# Redesigning a minibinder for pseudaminic acid cytidylyltransferase

The target is pseudaminic acid cytidylyltransferase from Pseudomonadota.

Target sequence: MSDSRSRCVAVIPARGGSKRIHKKSIRPFAGRPVIEYAIGCALSSDLFTQVIVSTDSPEIAEIATRAGAEVPFMRPSALADDHTTTAAVLEHALDALDARVHYDYACCIYPATPFTTPDDLRAGLALVADGGAASSFAVTGFAAPVGRAMERRPDGSLAMVWPEHRDTRSQDLPETFHDAGQFYWVPVADFLDAPALLTDRSRGVVFERWRAHDIDTEEDWMRAEAIYQTMKQGAV

Starting minibinder: SMERMKQILIKLLPDLLAEAEELFGQNGVDSNKHLDTIIDNIVEVFEKLRKDKSLTDEELIEKTKKEARPRLKEILKAAQ

Predicted complex (target, then binder):
Amino acid sequence: MSDSRSRCVAVIPARGGSKRIHKKSIRPFAGRPVIEYAIGCALSSDLFTQVIVSTDSPEIAEIATRAGAEVPFMRPSALADDHTTTAAVLEHALDALDARVHYDYACCIYPATPFTTPDDLRAGLALVADGGAASSFAVTGFAAPVGRAMERRPDGSLAMVWPEHRDTRSQDLPETFHDAGQFYWVPVADFLDAPALLTDRSRGVVFERWRAHDIDTEEDWMRAEAIYQTMKQGAV
Amino acid sequence: SMERMKQILIKLLPDLLAEAEELFGQNGVDSNKHLDTIIDNIVEVFEKLRKDKSLTDEELIEKTKKEARPRLKEILKAAQ
């Protein structure tokens, strides 16, 4: 058995301020603070030497620590406002950990991701470590074919965004995805040299849409909890 | 309230997913490969019907099941 396993760190960004959902990262989801699912997923994956939470909130830090994560620093207030990018938060965390020295890969995992599994994280790592991707992240499809999208012109008329698809069969349309808001894998050294989560060499871990919740509203939360509890009961 | 609606949906989803599994399986189709479409349709019917504030919880459940079943059949037909 080889001792050359990749050294990986998980970084869970969770700031205390949230405009849409009060204290979103620690709001109960199916009876537990939602961040505990992300922490538990990372810990149970056996991929990470260290699972950390980047937060400016002592309350979030306490919950994260009780769940088995580490909080080796408090996030500076300058990096906890509405305009701070995920890449900036990840860069700060990796610098604080001296991660260029200690880690080959990092996974940034969003705190409100109760449907992400250890297998999803393993698939993402494989794309970067084995597949040579500059990053990998969770993606999901659309309910309607994006290739038939229309835009409204200034005069109020509609035009296809891709008029070349006017007569294209659905099976011949380009396959399209969007960021599912779950996690991002990067090689540590490359990311610190040129911080970017999306490049022309990025690869996707495809999620079913029912697992790819971007939980922004009370209605989103209600639906996600119902789906989660249903799937947990049915072992699907 | 949102808690009440969540509890109703938790009762609906297992029943309708079990019905889909049985219906699709009888026709040689794995319902797990169509869960996105199945869940979307169940939730869409539920969201439409819960706007009718005159429905009791029991009426909402039964009406959602009744209206969802034809959609499960349409999904199966498209999968074949």

All structures and binding effects described here come from computation, and none has been measured in the laboratory.

## 1. D36N

The first variant turns Asp36, on the binder's second helix, into asparagine. The aspartate lies against a target loop at Glu208 and Arg209 and hydrogen-bonds to the backbone of Arg209 and Trp210.

The change is predicted to impair binding severely, and the binder can no longer be placed reliably on the target. Asparagine is nearly the same size, so the likely cause is chemical. A carboxylate can accept hydrogen bonds from backbone NH groups on both oxygens, whereas the amide trades one oxygen for a donor and loses the charge. The starting sequence remains the working design.

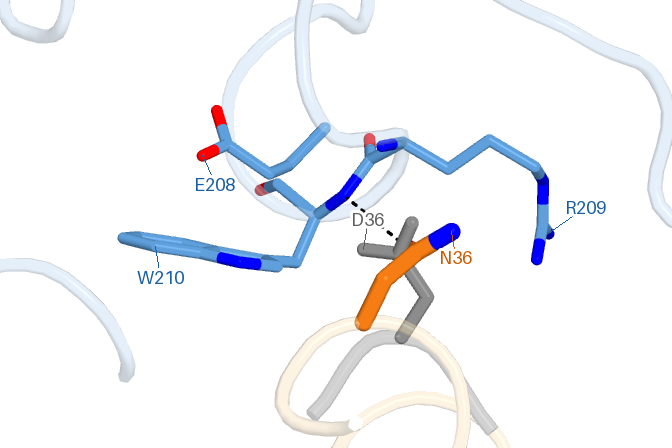
D36N beside the target's Glu208, Arg209 and Trp210, with the old side chain gray, the new one orange and target residues blue. Dashes in these pictures mark polar contacts in a single prediction; the text follows the consensus of the predictions, so the two can differ.

## 2. I39V

One turn along the same helix, Ile39 rests against the target's Trp210 and Ile227. Valine keeps its branched shape but is one carbon shorter.

Predicted binding is much weaker, and Ile39 stays. With no trustworthy model of the complex, the new contacts are unknown, but a shorter side chain probably leaves this hydrophobic patch underfilled.

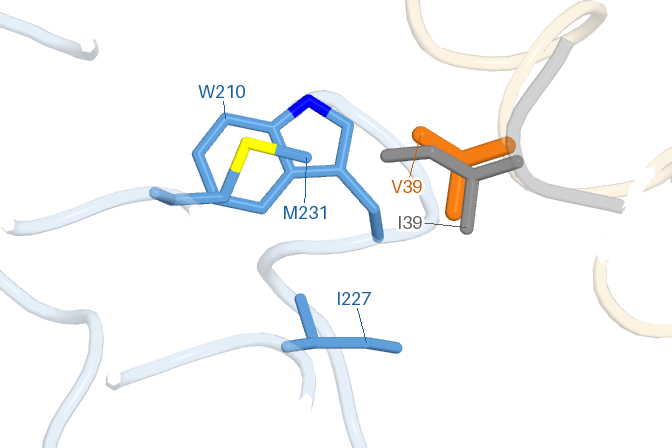
I39V with the target's Trp210, Ile227 and Met231.

## 3. K6F

Lys6, on the binder's first helix, runs along Met222, Glu225 and Ala226 of a target helix and forms a salt bridge with Glu225. This variant puts phenylalanine in its place.

The change is computed to be strongly unfavorable and is dropped. The binder's position becomes uncertain, so we can only reason from chemistry. Lysine offers a flexible hydrocarbon stem to the methionine and a positive tip to the glutamate, and an aromatic ring can replace only the hydrophobic part.

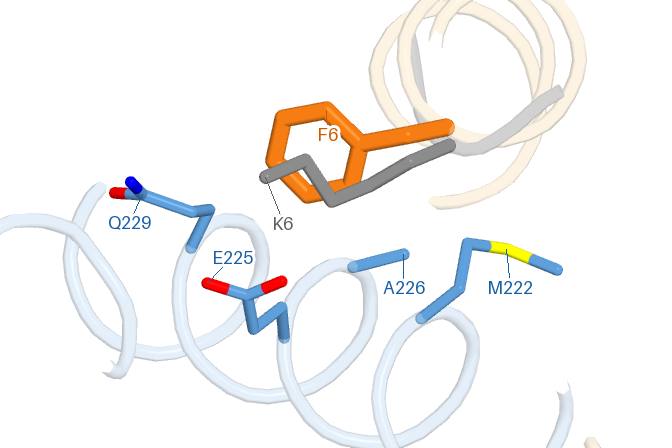
K6F with the target's Met222, Glu225, Ala226 and Gln229.

## 4. L35E

Leu35, on the second helix, touches the target's Trp210. Here it becomes glutamate, which is of similar size but charged.

This is predicted to diminish binding, so the leucine is retained. Glu35 does form a hydrogen bond to Trp210, but the hydrophobic contact goes. The new bond probably cannot repay both that loss and the cost of drawing a carboxylate partly out of water.

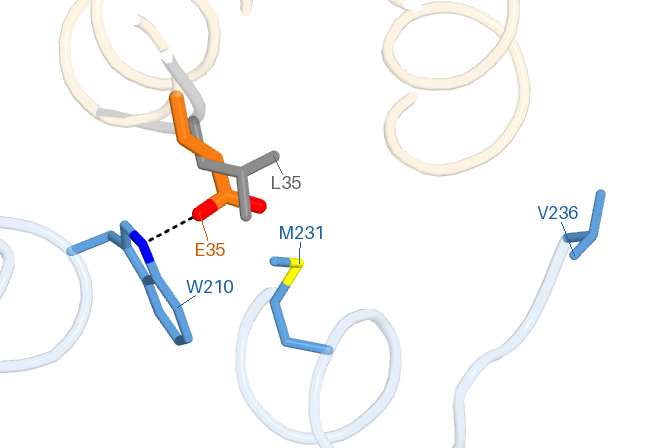
L35E with the target's Trp210, Met231 and Val236.

## 5. L17I

Leu17 of the first helix only grazes the target's Thr230 and Met231. The variant substitutes its isomer, isoleucine.

Predicted binding is essentially unchanged. Ile17 brushes the same residues and also the target's Ala235, and contacts this light seem indifferent to where the side chain branches. The working design keeps Leu17.

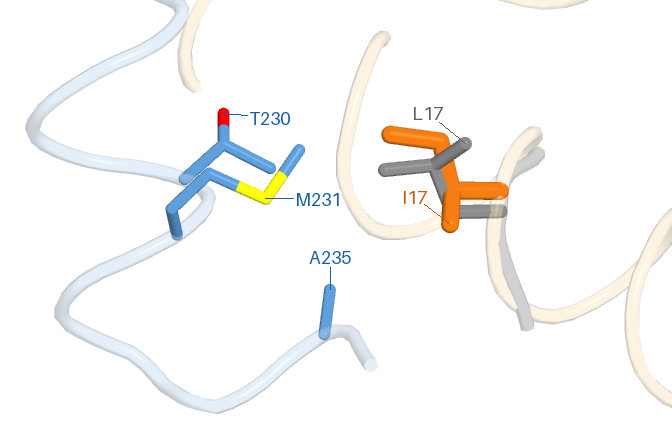
L17I with the target's Thr230, Met231 and Ala235.

## 6. I10F

Ile10 sits in the middle of the first helix's binding face, against the target's Ala226 and Gln229. Phenylalanine is also hydrophobic, but larger and flat.

The variant is predicted to impair binding greatly and is set aside. No dependable arrangement of the two proteins emerges. Because Ala226 has so small a side chain, the helices probably approach closely here, and a ring may hold them apart.

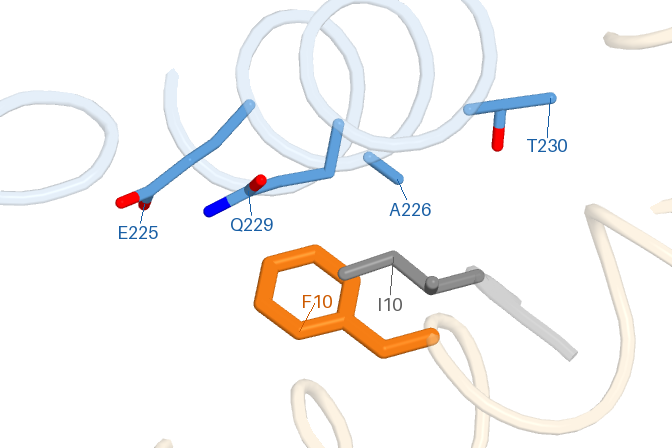
I10F with the target's Glu225, Ala226, Gln229 and Thr230.

## 7. D40E

Asp40, on the second helix, forms a salt bridge with the target's Arg209. Glutamate keeps the charge and adds a methylene.

This change is predicted to boost binding, and the variant becomes the working design. Glu40 pairs with the same arginine, so the contacts alone do not explain the gain. The longer side chain may meet Arg209 at a better angle, and glutamate also generally suits a helix better than aspartate does.

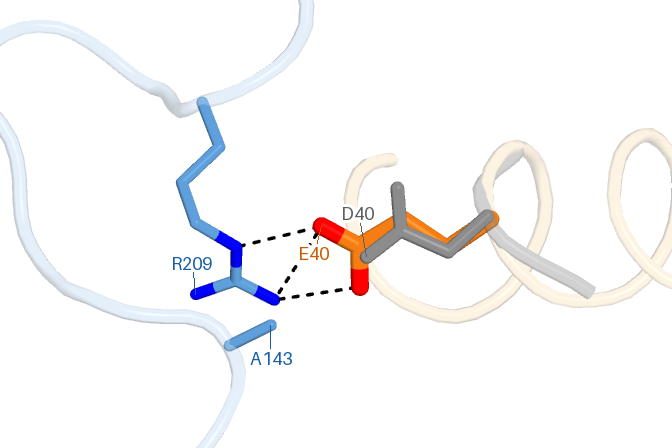
D40E with the target's Ala143 and Arg209.

## 8. L35Y

In the working design, now carrying Glu40, the binder's Leu35 leans against the target's Met231. This variant gives the position a tyrosine.

Predicted binding is far weaker, and Leu35 stays. Tyr35 still touches Met231, so no lost contact accounts for the drop. Taken with L35E, the result suggests that this spot prefers a moderately sized, wholly nonpolar side chain.

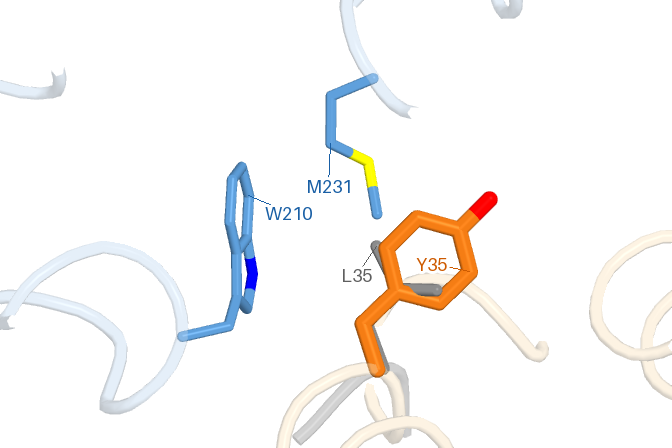
L35Y with the target's Trp210 and Met231.

## 9. I39F

The binder's Ile39, lying against the target's Trp210 and Ile227, is now exchanged for phenylalanine.

The change is computed to be favorable and joins Glu40 in the working design. Phe39 keeps both partners and extends to the target's Met231, while on the first helix the binder's Leu9 gains contact with the target's Met222. The ring seems to fill hydrophobic space that isoleucine leaves open, which also fits the result with valine. The same substitution fares very differently at position 10, presumably because there is less room.

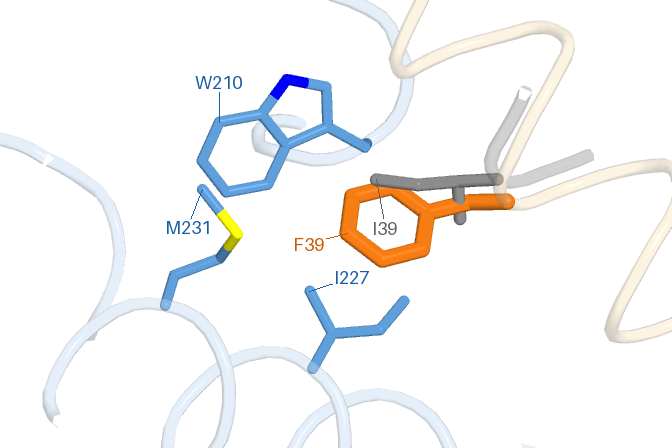
I39F with the target's Trp210, Ile227 and Met231.

## 10. M2R

Met2, at the start of the first helix, touches the target's Glu219 and Met222. Arginine brings a positive charge to this acidic stretch of the target.

Binding is predicted to diminish, and the methionine is kept. Arg2 shifts to the target's Glu218 without forming a salt bridge, and both Arg2 and the binder's Leu9 are out of contact with Met222. The likely cost is putting a charged group where a nonpolar one fits, with no ion pair in return.

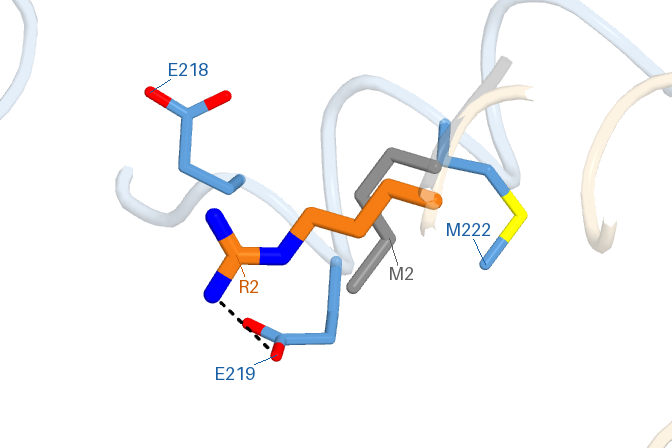
M2R with the target's Glu218, Glu219 and Met222.

## 11. T37V

Thr37, on the second helix, makes only glancing contact with the target's Arg209. Valine has much the same shape, with a methyl in place of the hydroxyl.

The computed effect on binding is neutral. Val37 stays just as peripheral to Arg209, which suggests that the hydroxyl does little for the interface. The change is not carried forward.

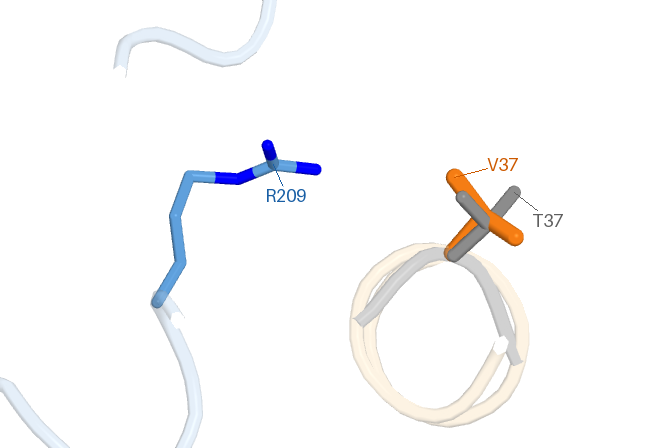
T37V with the target's Arg209.

## 12. M2L

This variant replaces the binder's Met2, which contacts the target's Glu219 and Met222, with leucine.

Predicted binding stays about where it is, and the working design retains Met2. Leu2 lies against the target's Glu218 and Glu219 and no longer reaches Met222. Losing that direct contact is therefore unlikely to explain the arginine result by itself. Leucine may be tolerated because it stays nonpolar and preserves the contact between the binder's Leu9 and Met222.

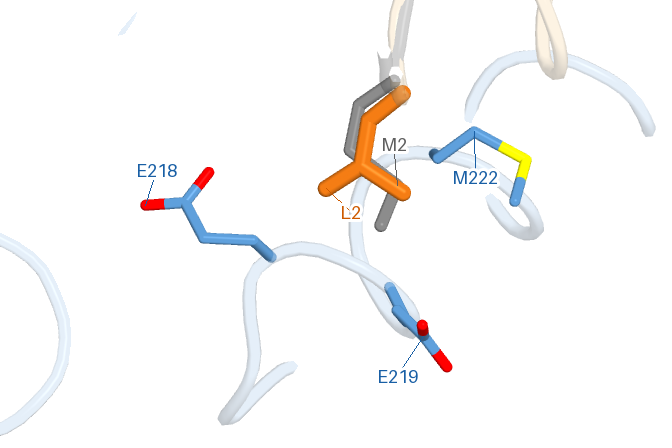
M2L with the target's Glu218, Glu219 and Met222.

## 13. F39V

The binder's Phe39 spans the target's Trp210, Ile227 and Met231. Here it is changed to valine, with Glu40 present next door.

The change is predicted to impair binding sharply, so Phe39 remains. As with I39V, the modelled complex is too uncertain to interpret. Valine appears too small for this patch whichever acidic residue occupies position 40.

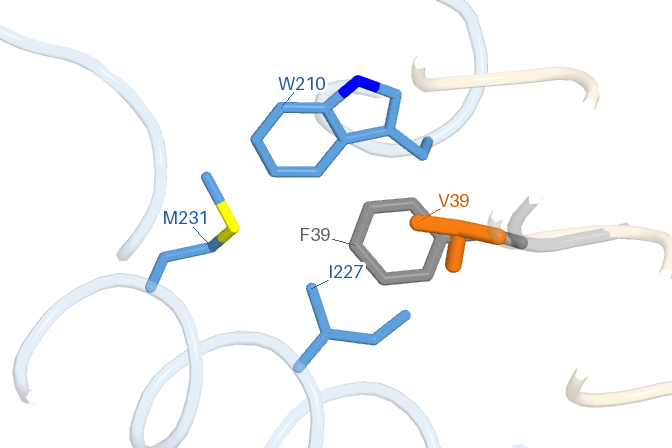
F39V with the target's Trp210, Ile227 and Met231.

## 14. K6N

In the working design, the binder's Lys6 lies along the target's Met222 and Glu225 and keeps its salt bridge to the latter. Asparagine is shorter, polar and uncharged.

This is computed to be highly unfavorable and is not adopted. Asn6 touches Met222 and hydrogen-bonds to its backbone, and the binder's Leu17 settles against the target's Thr230, but the link to Glu225 is gone. Phenylalanine and asparagine are very different, yet both lack a positive charge, which points to the salt bridge as the important feature.

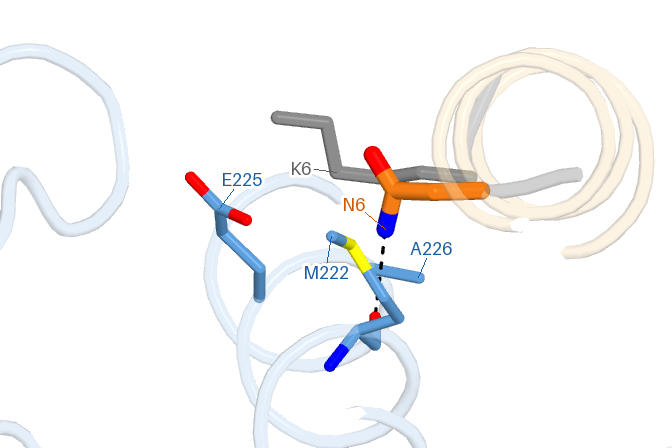
K6N with the target's Met222, Glu225 and Ala226.

## 15. P14K

Pro14 lies within the first helix and touches the target's Thr230. The variant puts lysine there.

Predicted binding is stronger, and Lys14 enters the working design. It touches the same threonine and forms no salt bridge, while the binder's Leu9 loses contact with the target's Met222, so the contacts offer no clear explanation. The benefit may lie in the binder itself. Proline cannot donate a backbone hydrogen bond and tends to bend a helix, and replacing it could let this one sit more comfortably.

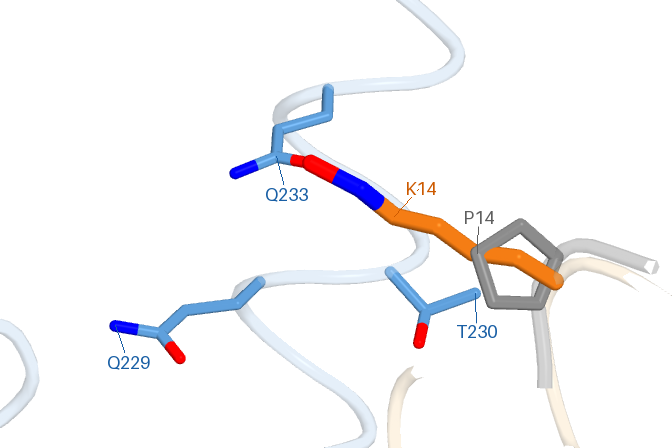
P14K with the target's Gln229, Thr230 and Gln233.

## 16. F39A

The binder's Phe39, still against the target's Trp210, Ile227 and Met231, is replaced with alanine, whose side chain is a single methyl.

The change is predicted to diminish binding greatly, and the phenylalanine is kept. Ala39 touches only Met231. Elsewhere, the binder's Leu35 loses contact with Trp210, Asp36 loses its hydrogen bond to the backbone of that tryptophan, and Lys14 parts from the target's Thr230. The ring seems to help seat the surrounding interface as well as make contacts of its own.

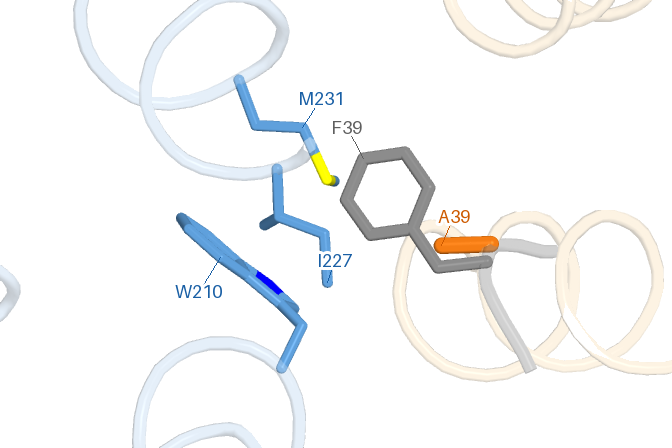
F39A with the target's Trp210, Ile227 and Met231.

## The final design

The best design of the run carries D40E, I39F and P14K. Its predicted binding is much stronger than that of the starting design, and its interface is modelled with confidence.

Final minibinder: SMERMKQILIKLLKDLLAEAEELFGQNGVDSNKHLDTIFENIVEVFEKLRKDKSLTDEELIEKTKKEARPRLKEILKAAQ

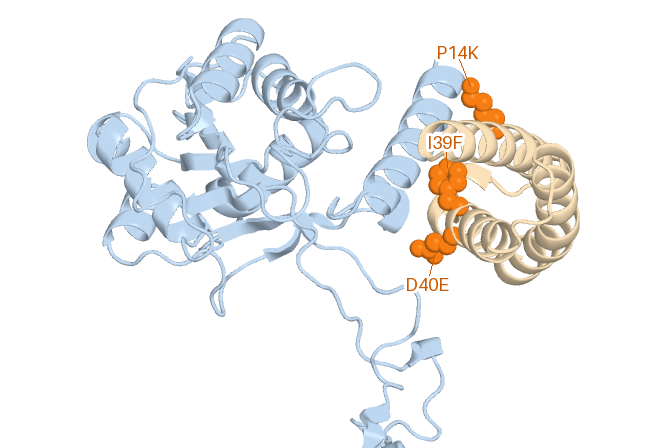
The whole final complex, with the target pale blue, the binder pale orange and the side chains that differ from the start as orange spheres.

## What this target wants from a binder

The predictions favor a large hydrophobic side chain at binder position 39, covering the target's Trp210, Ile227 and Met231. Phenylalanine does better than isoleucine, and valine and alanine do far worse. Neighboring sites seem to want more compact nonpolar residues: leucine at position 35, beside Trp210, and isoleucine at position 10, against the target's Ala226 and Gln229. The binder's Leu9 and Leu13 also line this target helix, though neither is varied here.

Around this core, the predictions favor specific charges. Binder position 36 wants aspartate for the backbone of the target's Arg209 and Trp210, position 40 prefers glutamate to aspartate for Arg209, and position 6 wants lysine for the target's Glu225. The binder's Glu47 adds a salt bridge to the target's Arg223, whose importance is untested.

At the edges, lysine is favored over proline at binder position 14, methionine and leucine serve about equally at position 2, and positions 17 and 37 tolerate the conservative changes tried. The predictions argue against shrinking position 39, removing the charge at 6 or 36, placing aromatic rings at 10 or 35, and introducing glutamate at 35 or arginine at 2. In these models, a new hydrogen bond does not make up for a lost hydrophobic contact or salt bridge.